# Designing a minibinder against a DUF302 protein

The target is the DUF302 domain-containing protein from Thiospirillum jenense.

Target sequence: MVAGHLRAYRILTACNPCLVQQALRSEPNIGLLFPCNIVVREGSSGYVTVAFLDPILAVQRIENPSITTIAVEIRHCFDRIIQTLPSNEYLYV

Starting minibinder: DYPSVTINKKEFIRYLKIVMKFIKKLRKENGEELVYVEEKIAKKAVKEVIEEEKASKKETRLLKKFAEKLVKEKNPKLVLQIIEQLAKFFGIN

Predicted structure:
């Protein structure tokens, strides 16, 4: 995982094949815009940060209701995960 | 910005081990695809994992909450995929 003293950093791609297939029907080139990225990174002092890209904002410029609906479903999944993590504090904008 | 969550590393790894054991029991009982999650099977798996792992009060509460939300989830595969990738980041099988 971490070699020596370097802090670990990883970009995770969250992709549900069924939702991707729905998006492709509506927007064939969506793969250019549709990584559902999550960053996992180690900070100092034995803490880990998990950060989520807002999928609604990520697809906002496409202005396609079918794509937005899919992004909303992905956001709901992120919300459910966040609510179950063992954290004392959530950082929201 | 969409939320980020900061978590104590040791606590997060312990929690992910508990959740991954729960997921393995679900796949065995509910089917490997987990298109949807039955409440009865999820509750049984929670009880078994809590006992087997000697989960703390906090860990028990979080696992029950995770199971509850997963039962209501339209896209359980996406939630599980994300959790499995988080576990993999820490070398948890």
């Amino acid at each position: 995982m971490v070699a020596g003293h370097l802090r670990a950093y990883r970009i995770l791609t969250a992709c549900n094949p069924c939702l991707v297939q729905q998006a492709l029907r509506s927007e064939p080139n969506i793969g250019l815009l549709f990584p559902c990225n999550i960053v996992v990174r180690e900070g100092s002092s034995g803490y880990v940060t998990v950060a989520f890209l807002d999928p609604i904002l990520a697809v906002q410029r496409i202005e396609n209701p079918s794509i937005t609906t899919i992004a909303v479903e992905i956001r709901h999944c992120f919300d459910r995960i966040i609510q179950t993590l063992p954290s004392n504090e959530y950082l929201y904008v | 910005d969409y939320p980020s969550v900061t978590i104590n590393k040791k606590e997060f790894i312990r929690y992910l081990k508990i959740v991954m054991k729960f997921i393995k029991k679900l796949r065995k009982e509910n089917g490997e695809e987990l298109v949807y999650v039955e409440e009865k099977i999820a509750k049984k798996a929670v009880k078994e994992v809590i006992e087997e792992e000697k989960a703390s009060k906090k860990e028990t509460r979080l696992l029950k909450k995770f199971a509850e939300k997963l039962v209501k989830e339209k896209n359980p595969k996406l939630v599980l995929q994300i959790i499995e990738q988080l576990a993999k980041f820490f070398g948890i099988n």

Every structure here, and every shift in binding, is a computed prediction that no measurement has confirmed.

1. What happens with arginine in place of the binder's Glu11, a first-helix residue that rests against target Pro86? Predicted binding is about the same, and the starting design remains the incumbent. Arginine only grazes target Pro86, Ser87 and Asn88, so charge here appears to matter little.

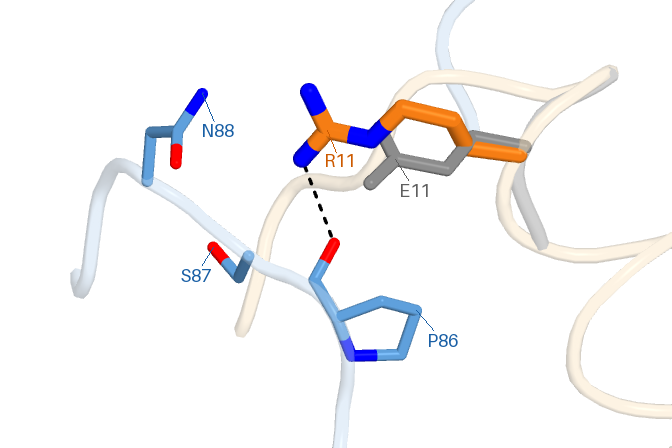
Arginine replacing Glu11 near target Pro86, Ser87 and Asn88, with the old side chain gray, the new one orange and target residues blue. Throughout, dashed lines are the polar contacts of just the one model drawn; the description keeps to bonds found in a majority of the models.

2. What about histidine in place of both Lys65 and Leu86? The binder's third-helix lysine hydrogen-bonds to the backbone of target Gln83, while its fourth-helix leucine lies against target Leu12 and Val50. This variant is predicted to bind far worse and is dropped. It has no reliable modelled pose, so new contacts cannot be read. A polar ring may suit the leucine's greasy site poorly, but either mutation could be responsible.

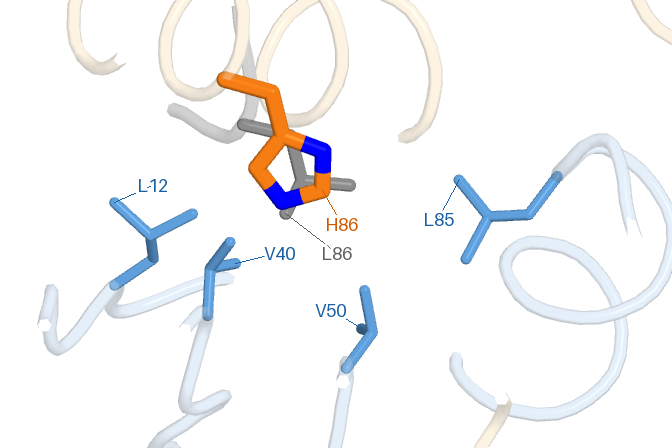
Histidine replacing Leu86 among target Leu12, Val40, Val50 and Leu85.

3. How does the binder fare with phenylalanine in place of Tyr2? This strand residue touches target Phe52, Leu53, Asp54, Arg75 and Phe78, and hydrogen-bonds to target Asp79. The predicted effect is negligible, and the incumbent stays. Phenylalanine lacks the hydroxyl and retains only the Leu53 contact, a loss that the unchanged outcome does not reflect.

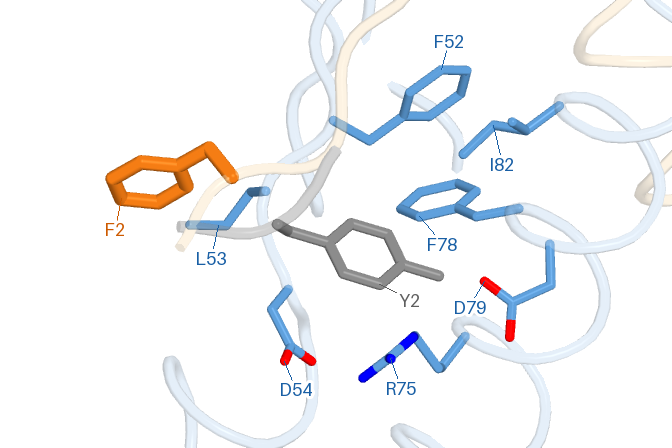
Phenylalanine replacing Tyr2 near target Phe52, Leu53, Arg75 and Asp79.

4. What follows from serine in place of Asp1 and phenylalanine in place of Val79? The binder's terminal aspartate brushes target Val93, and its fourth-helix valine meets target Cys77 and Ile81. The variant is predicted to bind better and becomes the incumbent, carrying both mutations forward. Serine skims target Tyr92, while phenylalanine keeps the valine's partners and adds target Arg80. Broader coverage of that helix may help, as may removing the terminal acid; their shares cannot be separated.

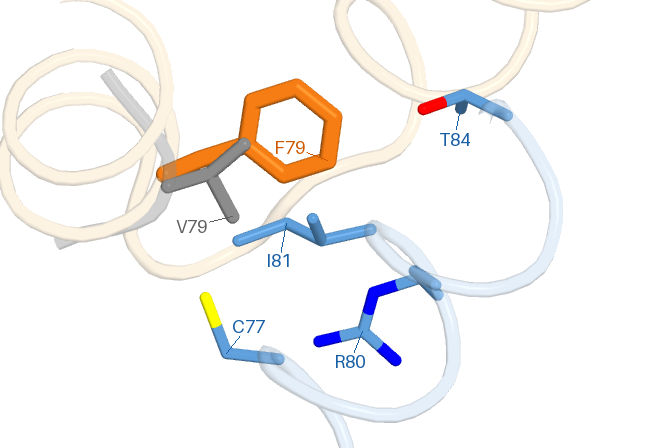
Phenylalanine replacing Val79 beside target Cys77, Arg80, Ile81 and Thr84.

5. What comes of glycine in place of Ile7 and methionine in place of Phe12? Both binder residues touch target Leu85 and Pro86; Ile7 also pairs its backbone with target Val48, and Phe12 reaches target Val50. Predicted binding hardly moves, so neither mutation is kept. Glycine preserves the backbone bond, and methionine covers target Val48, Leu85 and Pro86, which may keep this patch adequately buried.

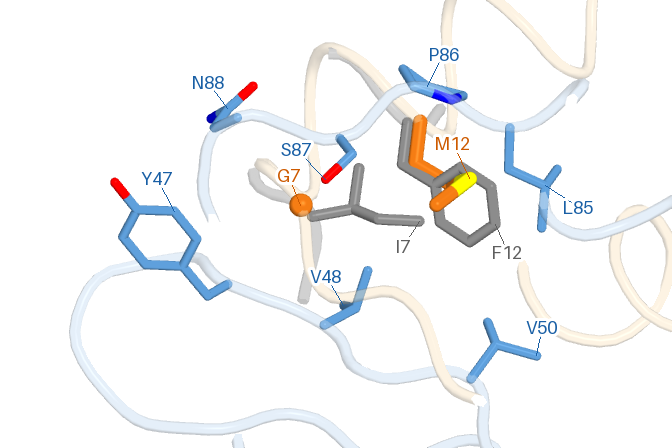
Glycine replacing Ile7 and methionine replacing Phe12 near target Val48, Val50, Leu85 and Pro86.

6. And with isoleucine in place of Val5 and lysine in place of Ile7? These binder strand residues pair with the backbones of target Val50 and Val48, respectively. Both touch target Leu85, with Val5 also meeting Ile82 and Ile7 meeting Pro86. The predicted effect is strongly negative, and the incumbent stands. The backbone bonds survive and Ile5 adds target Ser87, but Lys7 loses Leu85. Since glycine was tolerated at 7, a charge beside nonpolar surface, or crowding at 5, seems likelier than lost contact alone.

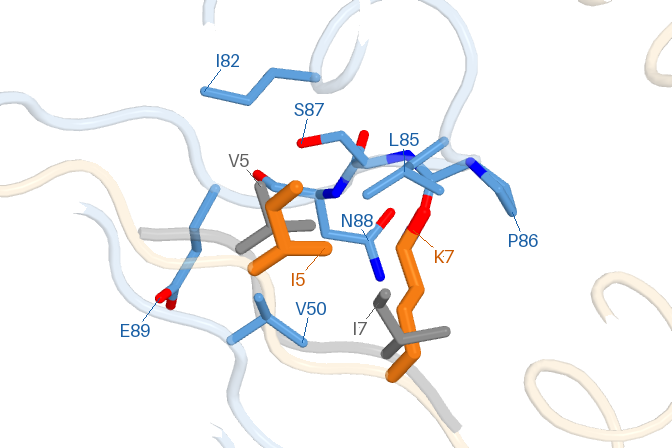
Isoleucine replacing Val5 and lysine replacing Ile7 near target Val50, Ile82, Leu85 and Pro86.

7. Does aspartate in place of the binder's Glu11, which leans on target Pro86, make a difference? Essentially none is predicted, and glutamate stays. The shorter acid hardly reaches the proline. Together with the arginine variant, this suggests a peripheral position.

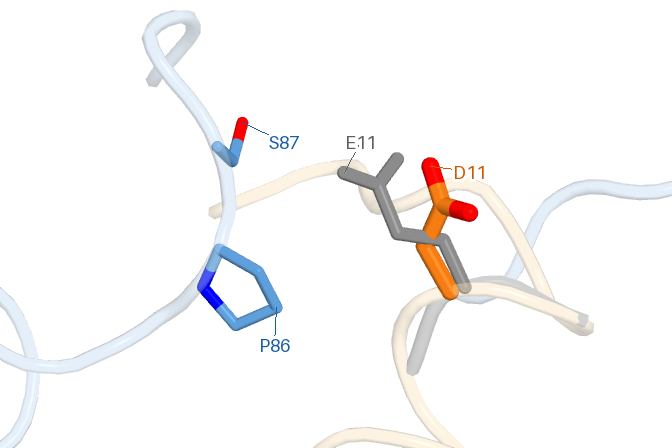
Aspartate replacing Glu11 near target Pro86 and Ser87.

8. What if the binder has leucine in place of Phe66 and phenylalanine in place of Leu78? Phe66, in the third helix, touches target Thr84; Leu78, in the fourth, meets target Ala14, Cys15, Ile74 and Cys77. The variant is predicted to bind about as well as the incumbent and is set aside. Leucine still reaches Thr84, and the new ring adds target Asn16 and Phe78. Both sites may simply accept nonpolar groups of differing size.

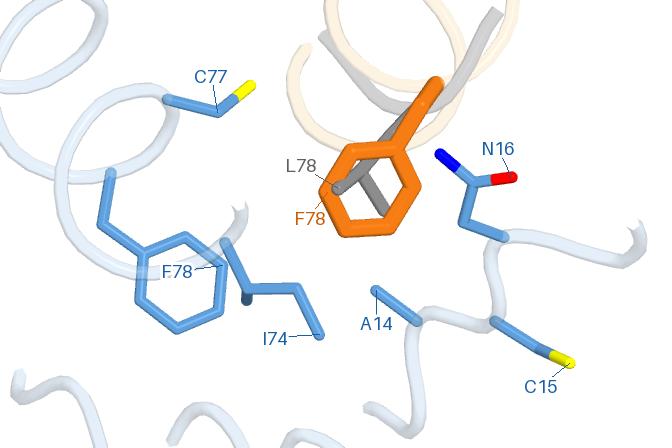
Phenylalanine replacing Leu78 near target Ala14, Cys15, Asn16, Ile74, Cys77 and Phe78.

9. How about valine in place of Asn8, where the binder's strand ends against target Tyr47? The predicted effect is neutral, and asparagine is retained. Valine lies against the same ring, so this contact probably needs no amide.

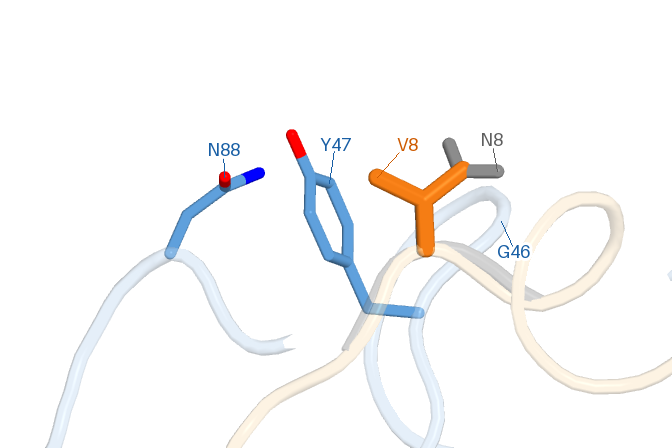
Valine replacing Asn8 near target Gly46, Tyr47 and Asn88.

10. What do arginine in place of Lys9 and phenylalanine in place of Leu62 do? The binder's first-helix lysine forms a salt bridge with target Glu42, touches Val48 and bonds backbone to backbone with Gly46. Its third-helix leucine touches target Pro86. Predicted binding holds level, leaving the incumbent in place. All those interactions persist, and arginine also lies against Gly46. Each replacement seems to supply the same chemistry as before.

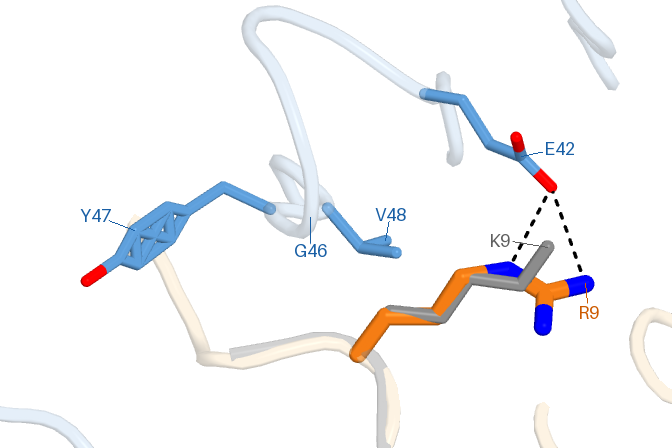
Arginine replacing Lys9 near target Glu42, Gly46, Tyr47 and Val48.

11. What results from lysine in place of Tyr15 and phenylalanine in place of Gln85? The binder's first-helix tyrosine hydrogen-bonds to target Thr84 and touches Pro86. Its fourth-helix glutamine touches target Leu12 and bonds to the Thr13 backbone. The variant is predicted to bind much worse and is discarded. Lysine only skims target Leu85 and Pro86, while phenylalanine spreads over target Arg10, Ile11, Leu12 and Val40. The hydrogen bonds at both positions vanish, and the added nonpolar contact apparently cannot compensate.

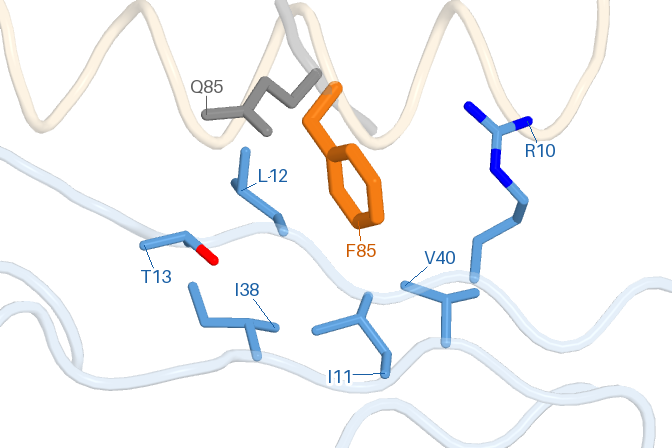
Phenylalanine replacing Gln85 near target Arg10, Ile11, Leu12, Thr13 and Val40.

12. What about glutamate in place of the binder's Gln85, with its Leu12 contact and Thr13 backbone bond on the target? No real change is predicted, and glutamine stays. Glutamate keeps the contact but loses the bond. That bond therefore looks dispensable, pointing to the loss of Tyr15 or the bulk of Phe85 as the trouble in the previous variant.

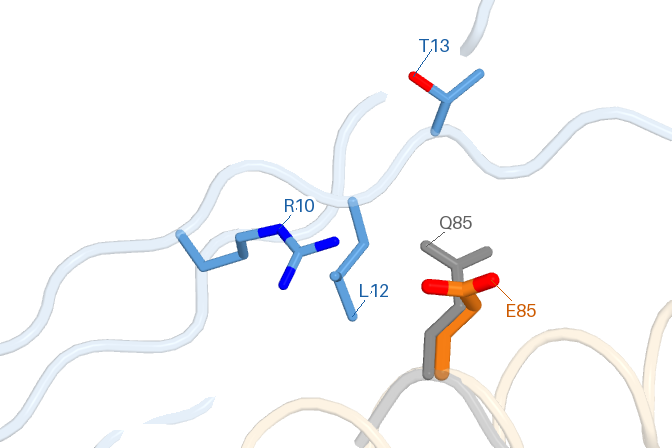
Glutamate replacing Gln85 near target Arg10, Leu12 and Thr13.

13. How do phenylalanine in place of Leu62 and serine in place of Lys65 fare together? On the binder's third helix, the leucine touches target Pro86, and the lysine lies along target Gln83 and bonds to its backbone. The predicted effect is negative, so both are rejected. Phenylalanine meets target Thr84 and Pro86, serine makes no lasting contact, and binder Tyr15 loses its bonds to Thr84. Phe62 was tolerated alongside Arg9, so the short serine is the likelier cause.

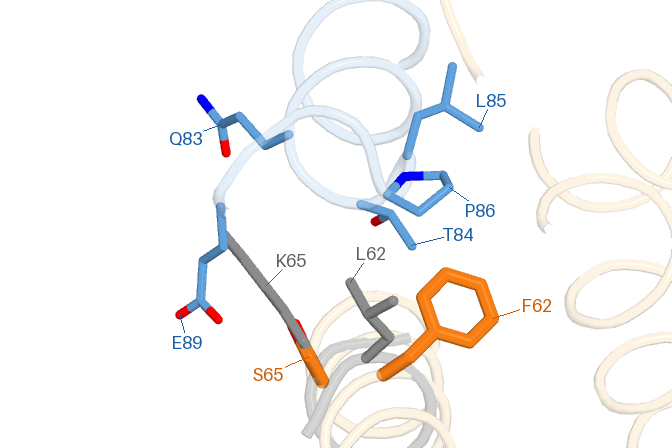
Phenylalanine replacing Leu62 and serine replacing Lys65 near target Gln83, Thr84 and Pro86.

14. What happens with histidine in place of Glu73 and leucine in place of Phe89? The binder's loop glutamate touches target Cys77 and forms a salt bridge with Arg80. Its fourth-helix phenylalanine covers target Ala8, Arg10 and Val40. Binding is predicted to be much the same, and the incumbent remains. Histidine hydrogen-bonds to Arg80, and leucine meets target Arg10, Leu12 and Val40, so each may be an adequate substitute.

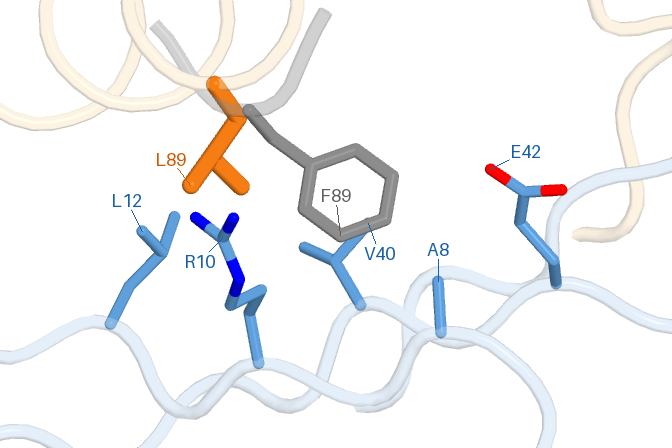
Leucine replacing Phe89 near target Ala8, Arg10, Leu12 and Val40.

15. And serine in place of the binder's Glu73, the neighbor of target Cys77 and salt-bridge partner of target Arg80? The predicted effect is again neutral, and glutamate is kept. Serine scarcely reaches Arg80, and binder Lys69 now sits near that like charge. The bridge seems to contribute little, as is common for ion pairs exposed to water.

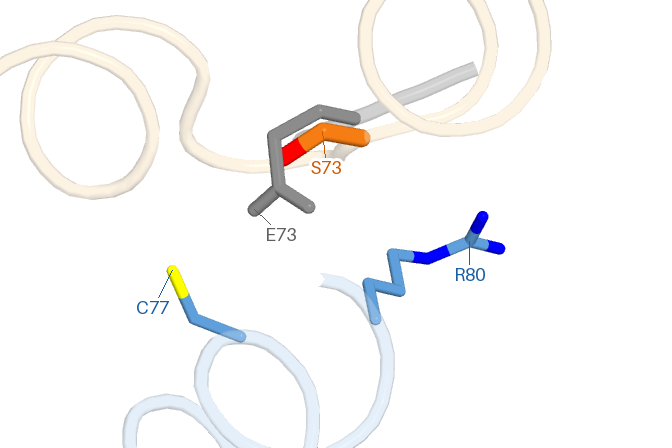
Serine replacing Glu73 near target Cys77 and Arg80.

16. What of isoleucine in place of Leu78 and aspartate in place of Phe79? On the binder's fourth helix, the leucine meets target Ala14, Cys15, Ile74 and Cys77, and the phenylalanine meets target Cys77, Arg80 and Ile81. The variant is predicted to bind comparably and is not adopted. Isoleucine loses Ile74, while aspartate still touches Ile81 and forms a salt bridge with Arg80. Charge pairing may offset the lost ring, so an aromatic at 79 does not look essential.

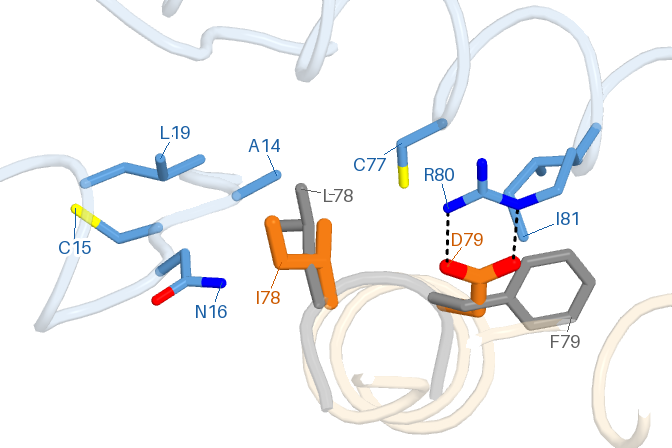
Isoleucine replacing Leu78 and aspartate replacing Phe79 near target Ala14, Cys15, Cys77, Arg80 and Ile81.

17. What does methionine in place of Pro3 do, early in the binder's strand, where the incumbent touches target Tyr92? This variant is predicted to bind far better and becomes the incumbent. Methionine pairs its backbone with target Phe52 and contacts target Asp54, Arg75, Phe78, Tyr90 and Tyr92. Binder Ser1 gains a backbone bond to Asp54, and Tyr2 now lies against target Val93. The long, flexible side chain probably fills space that proline cannot, and a backbone freed from proline's ring may pair more readily.

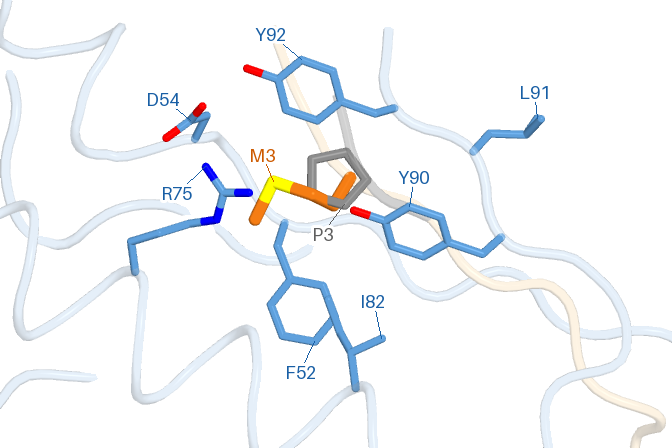
Methionine replacing Pro3 among target Phe52, Asp54, Arg75, Tyr90 and Tyr92.

18. What follows from glutamine in place of Asn8 and tyrosine in place of Leu78? The binder's asparagine touches target Tyr47 and bonds through its backbone to target Asn88; its leucine meets target Ala14, Cys15 and Cys77. Predicted binding is about equal, so the incumbent stays. Glutamine reproduces the old contacts, and tyrosine adds target Asn16. As with phenylalanine at 78, reaching that residue seems to offer little.

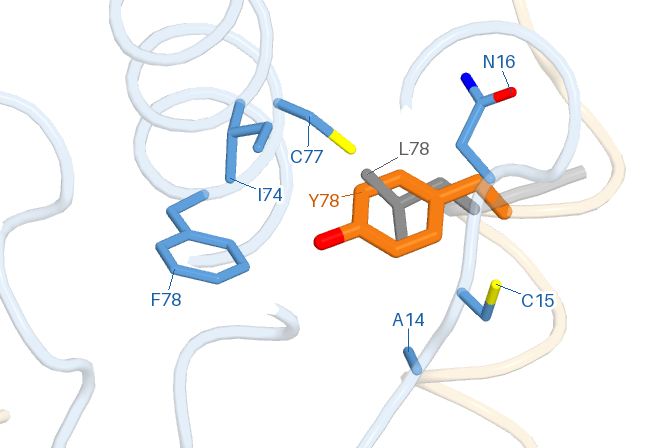
Tyrosine replacing Leu78 near target Ala14, Cys15, Asn16 and Cys77.

The best design overall is variant 17, which carries Ser1, Met3 and Phe79 and is predicted to bind far better than the starting design.

Final minibinder: SYMSVTINKKEFIRYLKIVMKFIKKLRKENGEELVYVEEKIAKKAVKEVIEEEKASKKETRLLKKFAEKLVKEKNPKLFLQIIEQLAKFFGIN

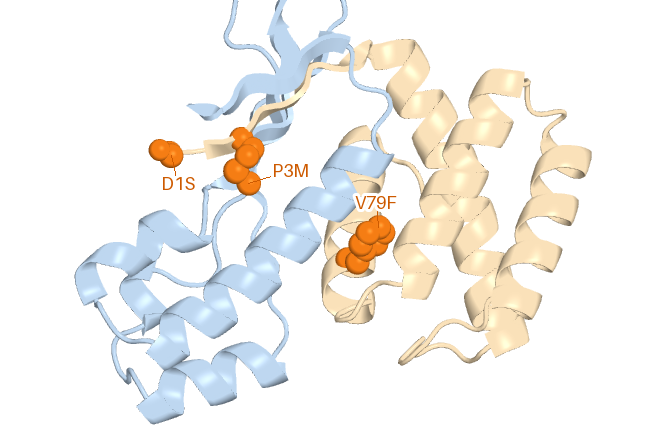
The final complex, with the target pale blue, the binder pale orange and side chains that differ from the start as orange spheres.

What, then, does this target want? The predictions favor a binder strand whose backbone pairs with target Val48, Val50 and Phe52 on one side and the target's C-terminal strand on the other. The clearest gain comes from a long nonpolar side chain at binder position 3, reaching target Phe78, Tyr90 and Tyr92. Serine at 1 and phenylalanine at 79 are favored as a pair.

The modelled interface also rests on nonpolar side chains at binder positions 5, 7, 12, 82, 86 and 89, covering target strand residues such as Leu12, Val40, Val48 and Val50, along with Ile81, Leu85 and Pro86. The predictions further favor keeping binder Tyr15 and Lys65, which hydrogen-bond to target Thr84 and Gln83. Both side chains tried at binder position 9 are positive and pair with target Glu42, while positions 8, 11, 73 and 78 accept varied replacements.

The mutations to avoid were all tried in pairs, so individual blame is uncertain: Ile5 with Lys7, His65 with His86, Lys15 with Phe85, and Ser65 with Phe62. Taken together, the predictions favor keeping charged or polar groups off the nonpolar patches and preserving the hydrogen bonds at the end of the target's helix.